# Reading a minibinder's interface with a Rhabditida RGS domain

The surface this binder covered was largely helical, with aromatic and aliphatic side chains lying beside charged ones. It belonged to an RGS domain-containing protein from Rhabditida, and the binder was a helical design of 65 residues.

Target sequence: MPDTVGVEYPRAASWASGSCAAVLKDEKGCQLFRCFLYEALAEENLSFVEAVDKLKKMKNTDEKKTYAKEIVQLYSPYINLSSGAMKSLKDAVESENVDSEGFAAAVKEVKRLLENDQFPRFRRSEIYLNYLEELLPRAYAERWATSFEALLGNHVSSCTAIIRYENQAGSY

Starting binder: MKVELSKQEIKDDLAVLKLLFERRRDQGYTKEEALEILKEKFGQAFMALFQYMSDEEIFNILYSN

Structure prediction before any mutation:
């Protein structure tokens, strides 16, 4: 069943203040972020992380070794890694037993790029902002539909106090 | 049935509104124009959140980093 706007909007709004990791765990959030990454010609970074996650779960040694080599061959020309991380990646696929620990440095660097560069750009993108602007007025109309006067009284005063507090906390 | 916003929901909404205000700035609107657009677009719900604030207080919250 599709979510109501009363559930969908708070979940989407949480991405404005939340982490990249939280967005990637949400099916809709990941879908939108991937669309952004395709437009930014950077989707290979997310696909790389997902491929290594799949590799870690594999139990058949021969299949794992084959897949690890495919990952390096497919992604190494396109992802931006330090020389140390690239060396660890290449060494890991040349070993007798593929050790997913050899991928850890590369995954860390790619996740940092996604988290620190691509995700802030996603939050400012037309993809995310159009989604929010579609949901926000509908969610607020639904949120206030029960009792306008009772809700406005004490709750609005509390909202004002919280908004002022958050502004002071963010001044540093 | 009582509908209340949690502290986290208010924080999230504030983060969203800052992004939407920045969007209008990037489109070339003045801060006064951006505020009026947001008030019109989101109506009484937006105004209720800021009901006891002056426009200058709203600018300081939404326009600053």
């Amino acid at each position: 069943m599709p979510d109501t706007v009363g559930v969908e909007y708070p979940r989407a709004a949480s991405w404005a203040s939340g982490s990249c990791a939280a967005v990637l765990k949400d099916e809709k959030g990941c879908q939108l972020f991937r669309c952004f990454l395709y437009e930014a010609l950077a989707e290979e970074n997310l696909s790389f992380v997902e491929a290594v996650d799949k590799l870690k779960k594999m139990k058949n040694t021969d299949e794992k070794k084959t897949y690890a080599k495919e990952i390096v061959q497919l992604y190494s020309p396109y992802i931006n890694l330090s020389s140390g991380a690239m060396k660890s990646l290449k060494d890991a696929v040349e070993s007798e037993n593929v050790d997913s620990e050899g991928f850890a440095a590369a995954v860390k660097e790619v996740k940092r790029l996604l988290e620190n560069d691509q995700f802030p750009r996603f939050r400012r993108s037309e993809i995310y902002l159009n989604y929010l602007e579609e949901l926000l007025p509908r969610a607020y109309a639904e949120r206030w539909a029960t009792s306008f006067e009772a809700l406005l009284g004490n709750h609005v005063s509390s909202c004002t106090a919280i908004i002022r507090y958050e502004n002071q906390a963010g001044s540093y | 049935m009582k509908v209340e916003l949690s502290k986290q929901e208010i924080k999230d909404d504030l983060a969203v509104l800052k992004l939407l205000f920045e969007r209008r700035r990037d489109q070339g609107y003045t801060k006064e124009e951006a505020l009026e657009i947001l008030k019109e677009k989101f109506g009484q719900a937006f105004m209720a959140l800021f009901q006891y604030m002056s426009d200058e207080e709203i600018f300081n919250i939404l326009y600053s980093n």

Every structure and binding outcome here was computed, and none came from a measurement. Each candidate was built from, and compared with, the best design so far, called the incumbent.

## D to N at position 26

The substitution D to N at position 26 spared predicted affinity. Neither side chain made steady contact with the target from this spot on binder helix 1, so the charge apparently mattered little.

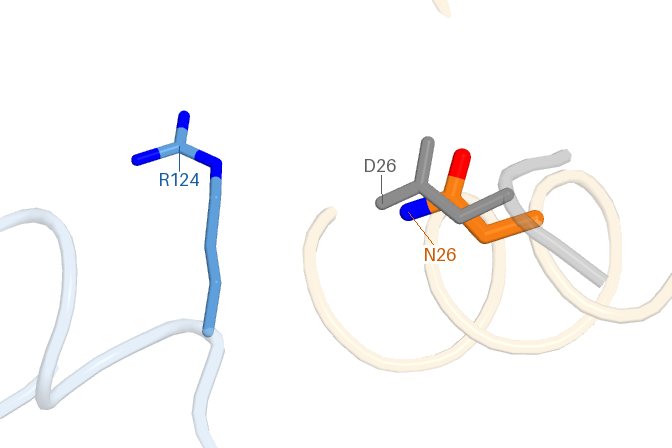
D to N at position 26 near target R124, with the old side chain gray, the new one orange and target residues blue. Only one of the repeated predictions is pictured each time, with dashes for its possible hydrogen bonds; the discussion ignores those that don't recur across predictions.

## V to L at position 3 and V to L at position 16

Predicted affinity after V to L at positions 3 and 16 stood far below the incumbent's, and the binder could not be placed reliably. Its V3 had only grazed target R143, while V16 had nestled against target A13 and L132. Crowding at 16 was plausible, but neither substitution was tested alone.

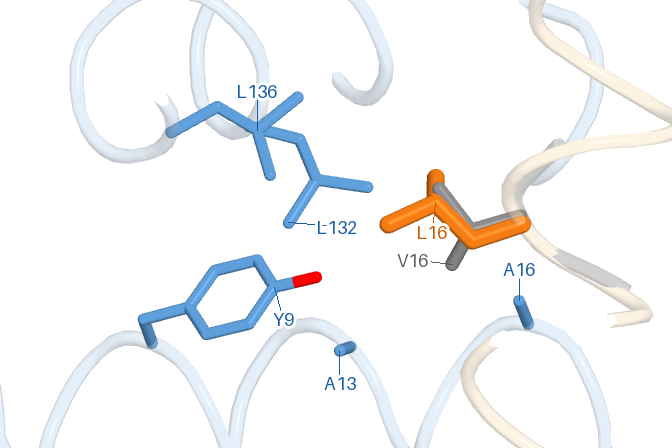
V to L at position 16, with target A13 and L132.

## L to R at position 20 and R to N at position 24

L to R at position 20 with R to N at position 24 rendered the binder far less potent in the prediction. On helix 1, L20 had rested against target L129 and E133. The new arginine kept L129 and formed salt bridges to target E126 and E133, but position 24 lost its own bridge to E133 and the pose shifted. The new charge pairs evidently did not compensate.

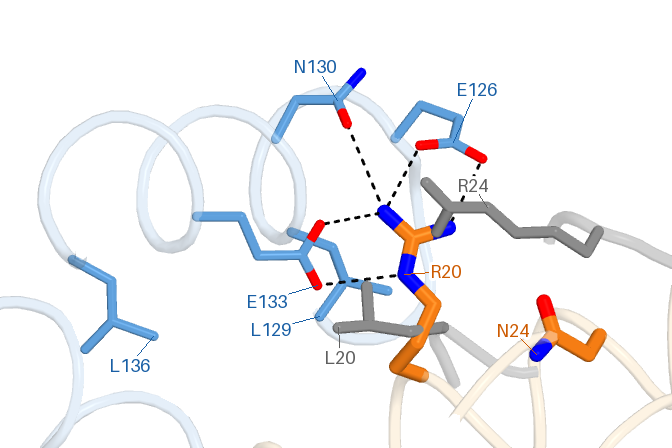
L to R at position 20 and R to N at position 24, with target E126, L129 and E133.

## L to F at position 5

When L to F at position 5 was introduced, the modelled complex was about as tight. This loop residue kept touching target R143 and H155 and added W144 and C159, but lost its backbone hydrogen bond to H155, perhaps an even trade.

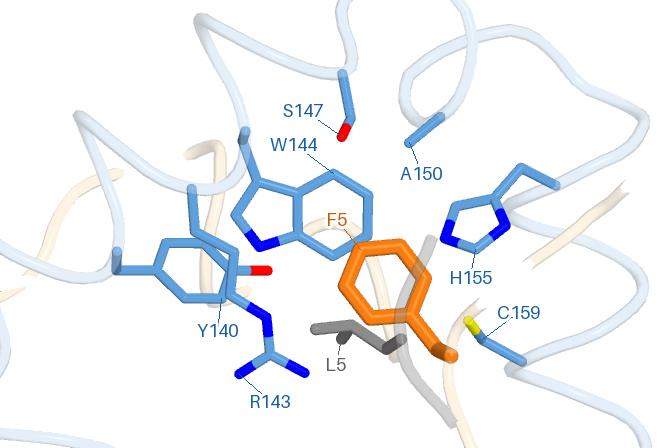
L to F at position 5, with target R143, W144, H155 and C159.

## D to E at position 13

The variant with D to E at position 13 had predicted binding on par with the incumbent's. The longer acid kept the hydrogen bonds to target Y9 and Y140 but gave up the salt bridge to R143, which therefore looked dispensable.

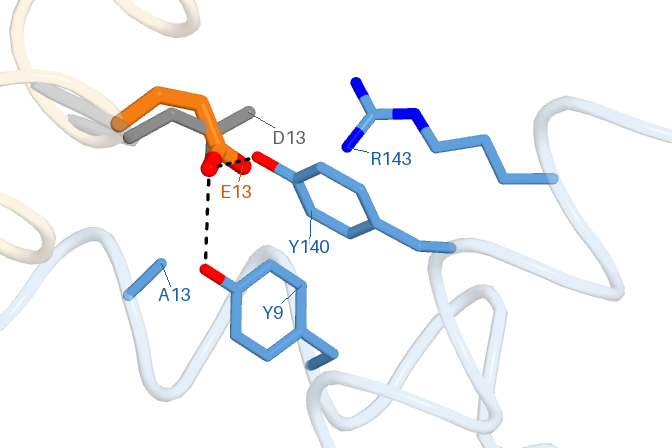
D to E at position 13, with target Y9, Y140 and R143.

## I to V at position 10 and D to G at position 26

I to V at position 10 with D to G at position 26 left computed affinity essentially unchanged. The smaller valine still met target C159 and I162 and also touched I163, while position 26 remained without a partner.

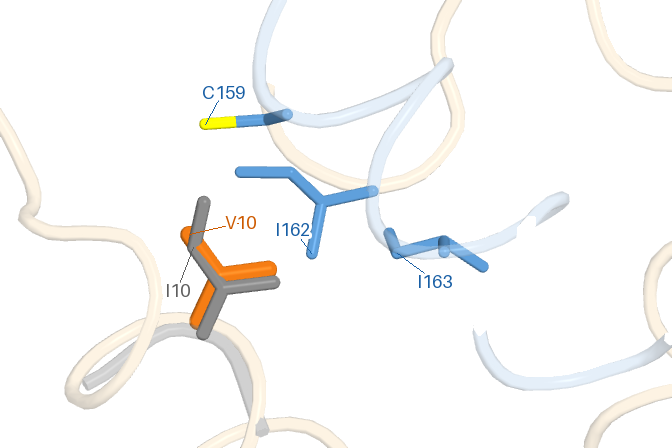
I to V at position 10, with target C159, I162 and I163.

## D to T at position 12

Predicted affinity after D to T at position 12 stood below the incumbent's. The helix 1 aspartate had lain against target A13 and S14 and hydrogen-bonded to S17. Threonine kept only A13, suggesting that the carboxylate was better suited to those serines.

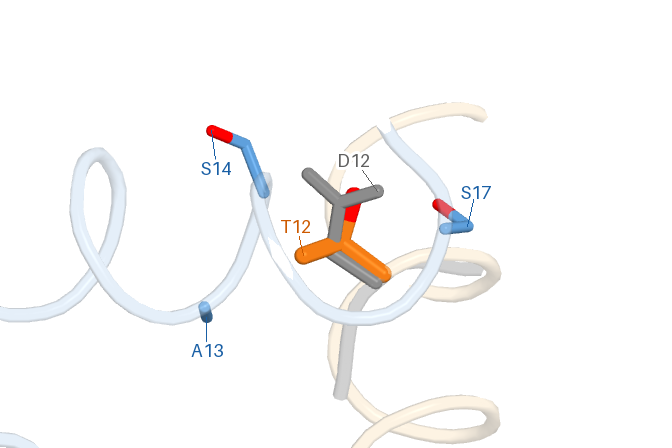
D to T at position 12, with target A13, S14 and S17.

## L to I at position 20

L to I at position 20 made the binder far less potent in the model. Leucine had fitted against target L129 and E133, which isoleucine scarcely reached. Branching closer to the backbone probably spoiled the fit, so being hydrophobic was not enough.

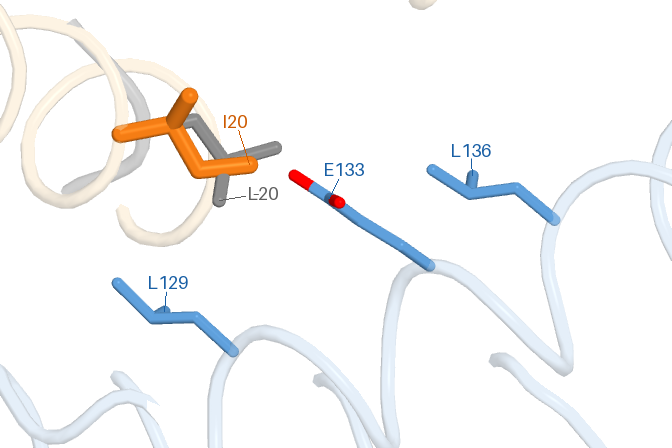
L to I at position 20, with target L129 and E133.

## M to F at position 1

With M to F at position 1, the predicted complex was tighter, and this candidate became the incumbent. Methionine had brushed target T146, and phenylalanine only brushed A150 and L151, which did not explain the gain. The pose also shifted, bringing binder K11 against target S17, F42 against E133 and Q44 against Y140.

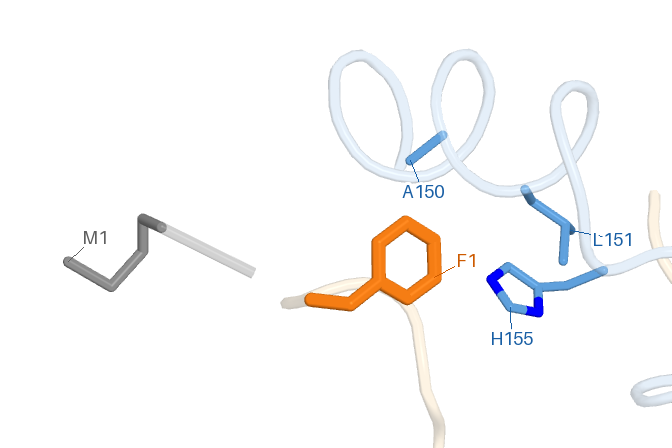
M to F at position 1 near target A150 and L151, with the old binder laid onto the new pose.

## Q to E at position 44

The candidate with Q to E at position 44 was predicted to bind on par with the incumbent. Despite a shift in pose, this helix 3 residue still leaned on target Y140, a contact that apparently tolerated either an amide or an acid.

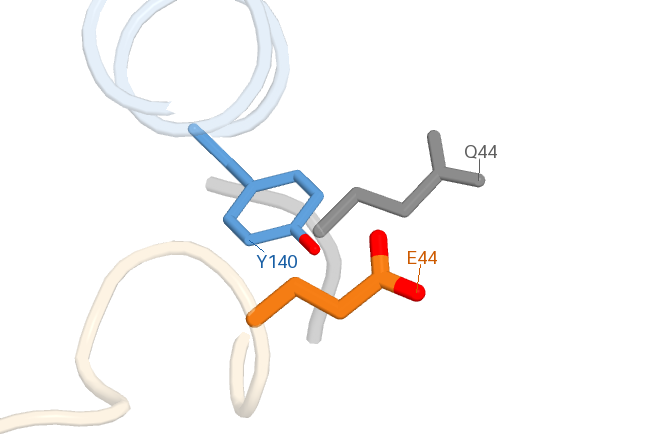
Q to E at position 44, with target Y140.

## R to A at position 24 and K to Y at position 41

R to A at position 24 with K to Y at position 41 severely compromised predicted affinity, leaving no trustworthy pose. Both original residues, from helices 1 and 2, had formed salt bridges to target E133. Removing those positive charges was a likely cause, though their shares could not be separated.

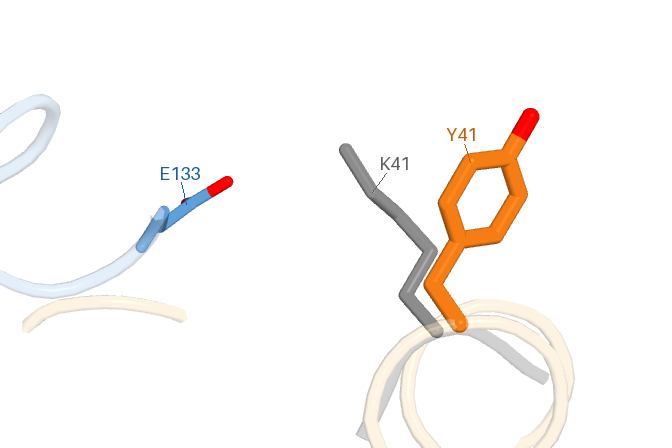
K to Y at position 41 near target E133, with the variant laid onto the earlier design's pose.

## R to I at position 23

Computed affinity after R to I at position 23 fell far below the incumbent's, with no dependable placement. The helix 1 arginine had paired with target E126 and E133, hydrogen-bonded to N130 and lain along L129. A short, nonpolar side chain could supply none of those polar interactions.

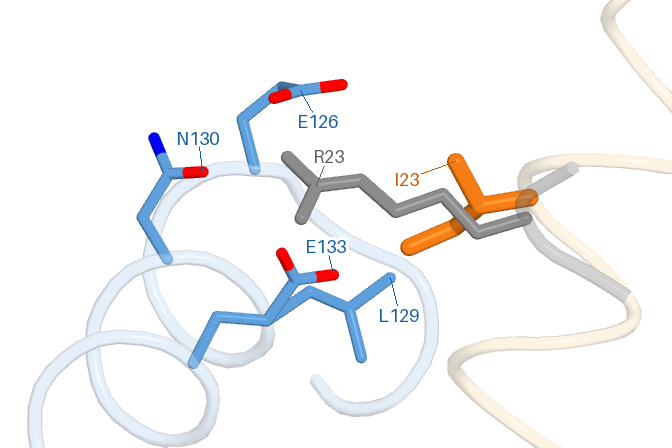
R to I at position 23 near target E126, N130 and E133, with the variant laid onto the earlier design's pose.

## K to M at position 11 and V to E at position 16

K to M at position 11 with V to E at position 16 rendered the binder far less potent in the prediction, and its position was uncertain. Binder K11 had touched target S17. Replacing V16 may have forced a larger, charged group against nonpolar target A13 and L132, but the pairing left the cause open.

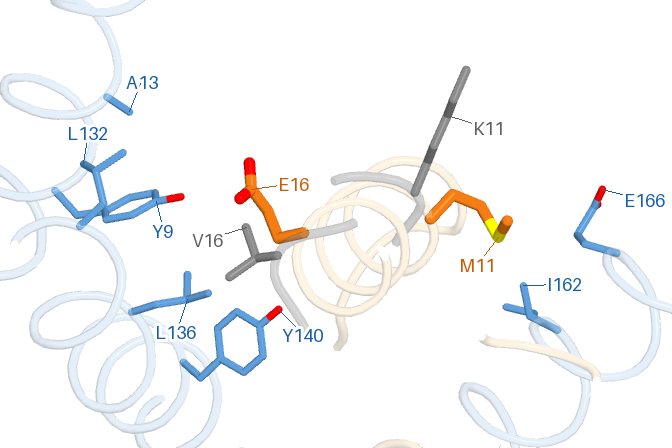
V to E at position 16 and K to M at position 11, with target A13, L132 and E166.

## D to Q at position 12 and R to Q at position 23

When D to Q at position 12 and R to Q at position 23 were introduced, the modelled complex was far weaker. In a shifted pose, Q12 lost the hydrogen bond to target S17, and Q23 retained only its contact with L129. Either loss could have contributed, given the earlier single substitutions at both sites.

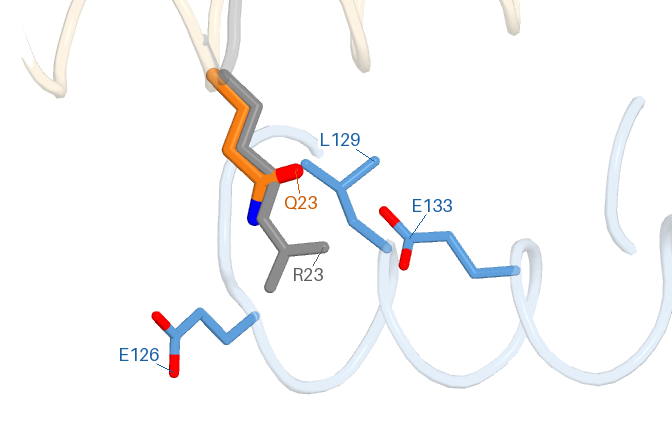
R to Q at position 23 near target E126, L129 and E133, with the old binder laid onto the new pose.

## M to D at position 53

The variant with M to D at position 53 had weaker predicted binding than the incumbent. The loop methionine had touched target I163, whereas aspartate found no steady partner and the pose moved. A short acid was probably a poor match for that hydrophobic neighbour.

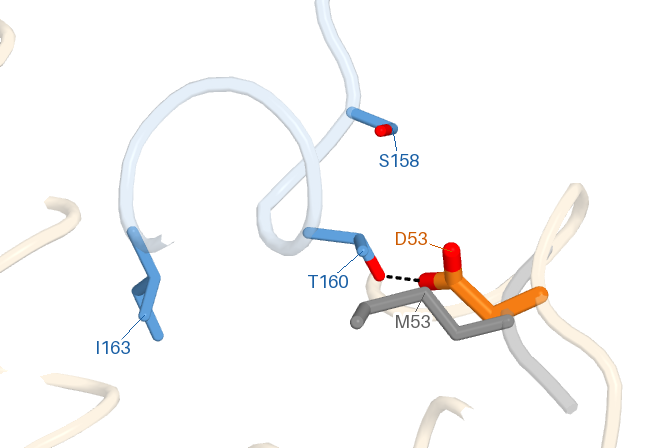
M to D at position 53, with target I163.

## F to M at position 1 and G to P at position 43

F to M at position 1 with G to P at position 43 boosted predicted affinity, and both were carried forward. In a new pose, the restored methionine settled against target W144, S147, F148 and L151, far more contact than phenylalanine had made. Binder K2 gained a backbone hydrogen bond to target S147, and V3 met W144.

Neither glycine nor proline at 43 touched the target steadily. Proline restricts the backbone and often suits the start of a helix, so it may have helped by bracing helix 3.

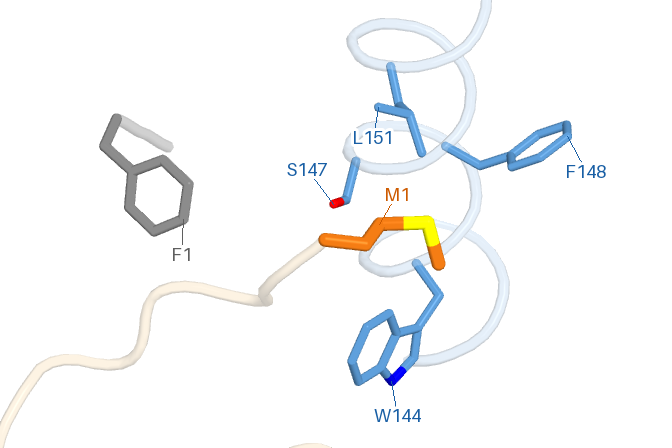
F to M at position 1 near target W144, S147, F148 and L151, with the old binder laid onto the new pose.

## Q to K at position 8

Predicted affinity after Q to K at position 8 stood level with the incumbent's. Glutamine had no steady partner and lysine merely skimmed target S14, so this helix 1 site seemed peripheral.

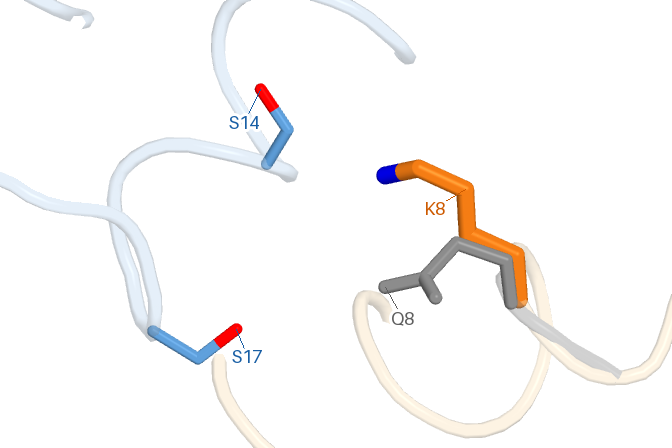
Q to K at position 8, with target S14 and S17.

## A to V at position 45

A to V at position 45 rendered the binder neither more nor less potent in the model. On helix 3, valine kept alanine's contact with target Y140 and added L136, suggesting spare room but little reward for filling it.

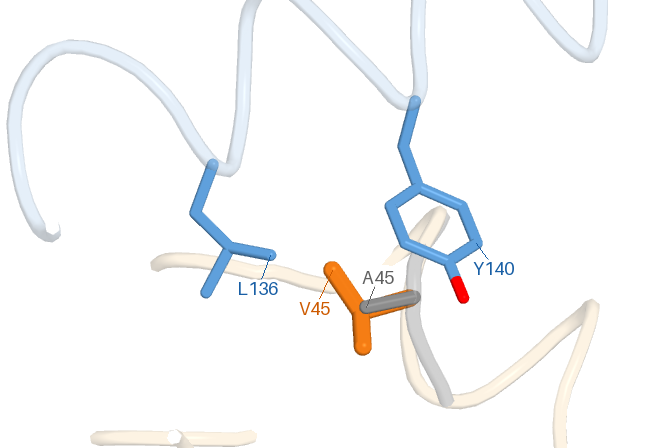
A to V at position 45, with target L136 and Y140.

## A to E at position 45

With A to E at position 45, the predicted complex was much the same in strength. Glutamate also reached target L136 and Y140. Binder D26 gained a salt bridge to target R124 while Q44 lost contact with Y140 and A141, changes that may have offset each other.

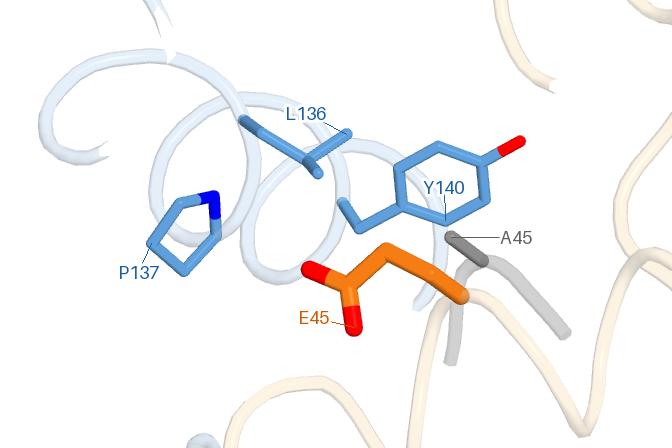
A to E at position 45, with target L136, P137 and Y140.

## What this target wants from a binder

Best design: MKVELSKQEIKDDLAVLKLLFERRRDQGYTKEEALEILKEKFPQAFMALFQYMSDEEIFNILYSN

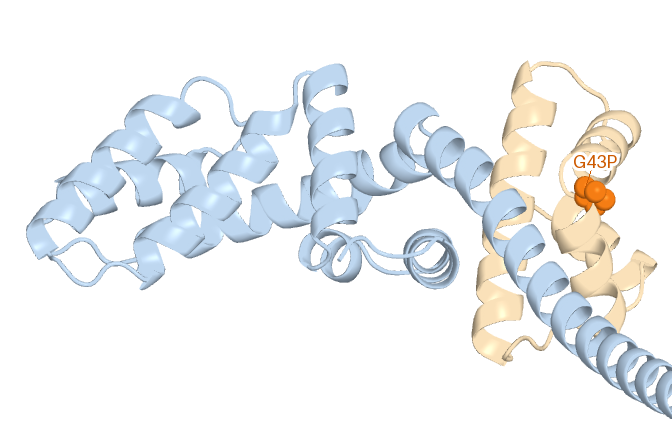
The whole final complex, with the target pale blue, the binder pale orange and the side chain that differs from the start as orange spheres.

This design had a confidently modelled interface and was predicted to bind far better than the start. Because position 1 had returned to methionine, the only net substitution was G to P at position 43. That comparison credited the proline, which presumably acted through the binder's shape.

The predictions favored positive charges facing the target's acidic patch around E133: arginine at binder position 23 above all, and probably R24 and K41. Beside them, they favored leucine at 20 against target L129 and a compact valine at 16 against A13 and L132, although 16 was only changed in pairs. Aspartate was preferred at 12, facing target S17, while either acid at 13 served Y9 and Y140. With proline in place, binder M1, V3 and helix 3 gathered around target W144.

The predictions argued against isoleucine at 20, neutral replacements at 23, threonine at 12 and aspartate at 53, and cast doubt on larger side chains at 16. Positions 5, 8, 26, 44 and 45 tolerated the substitutions tried, but extra contacts alone were no guarantee of tighter predicted binding.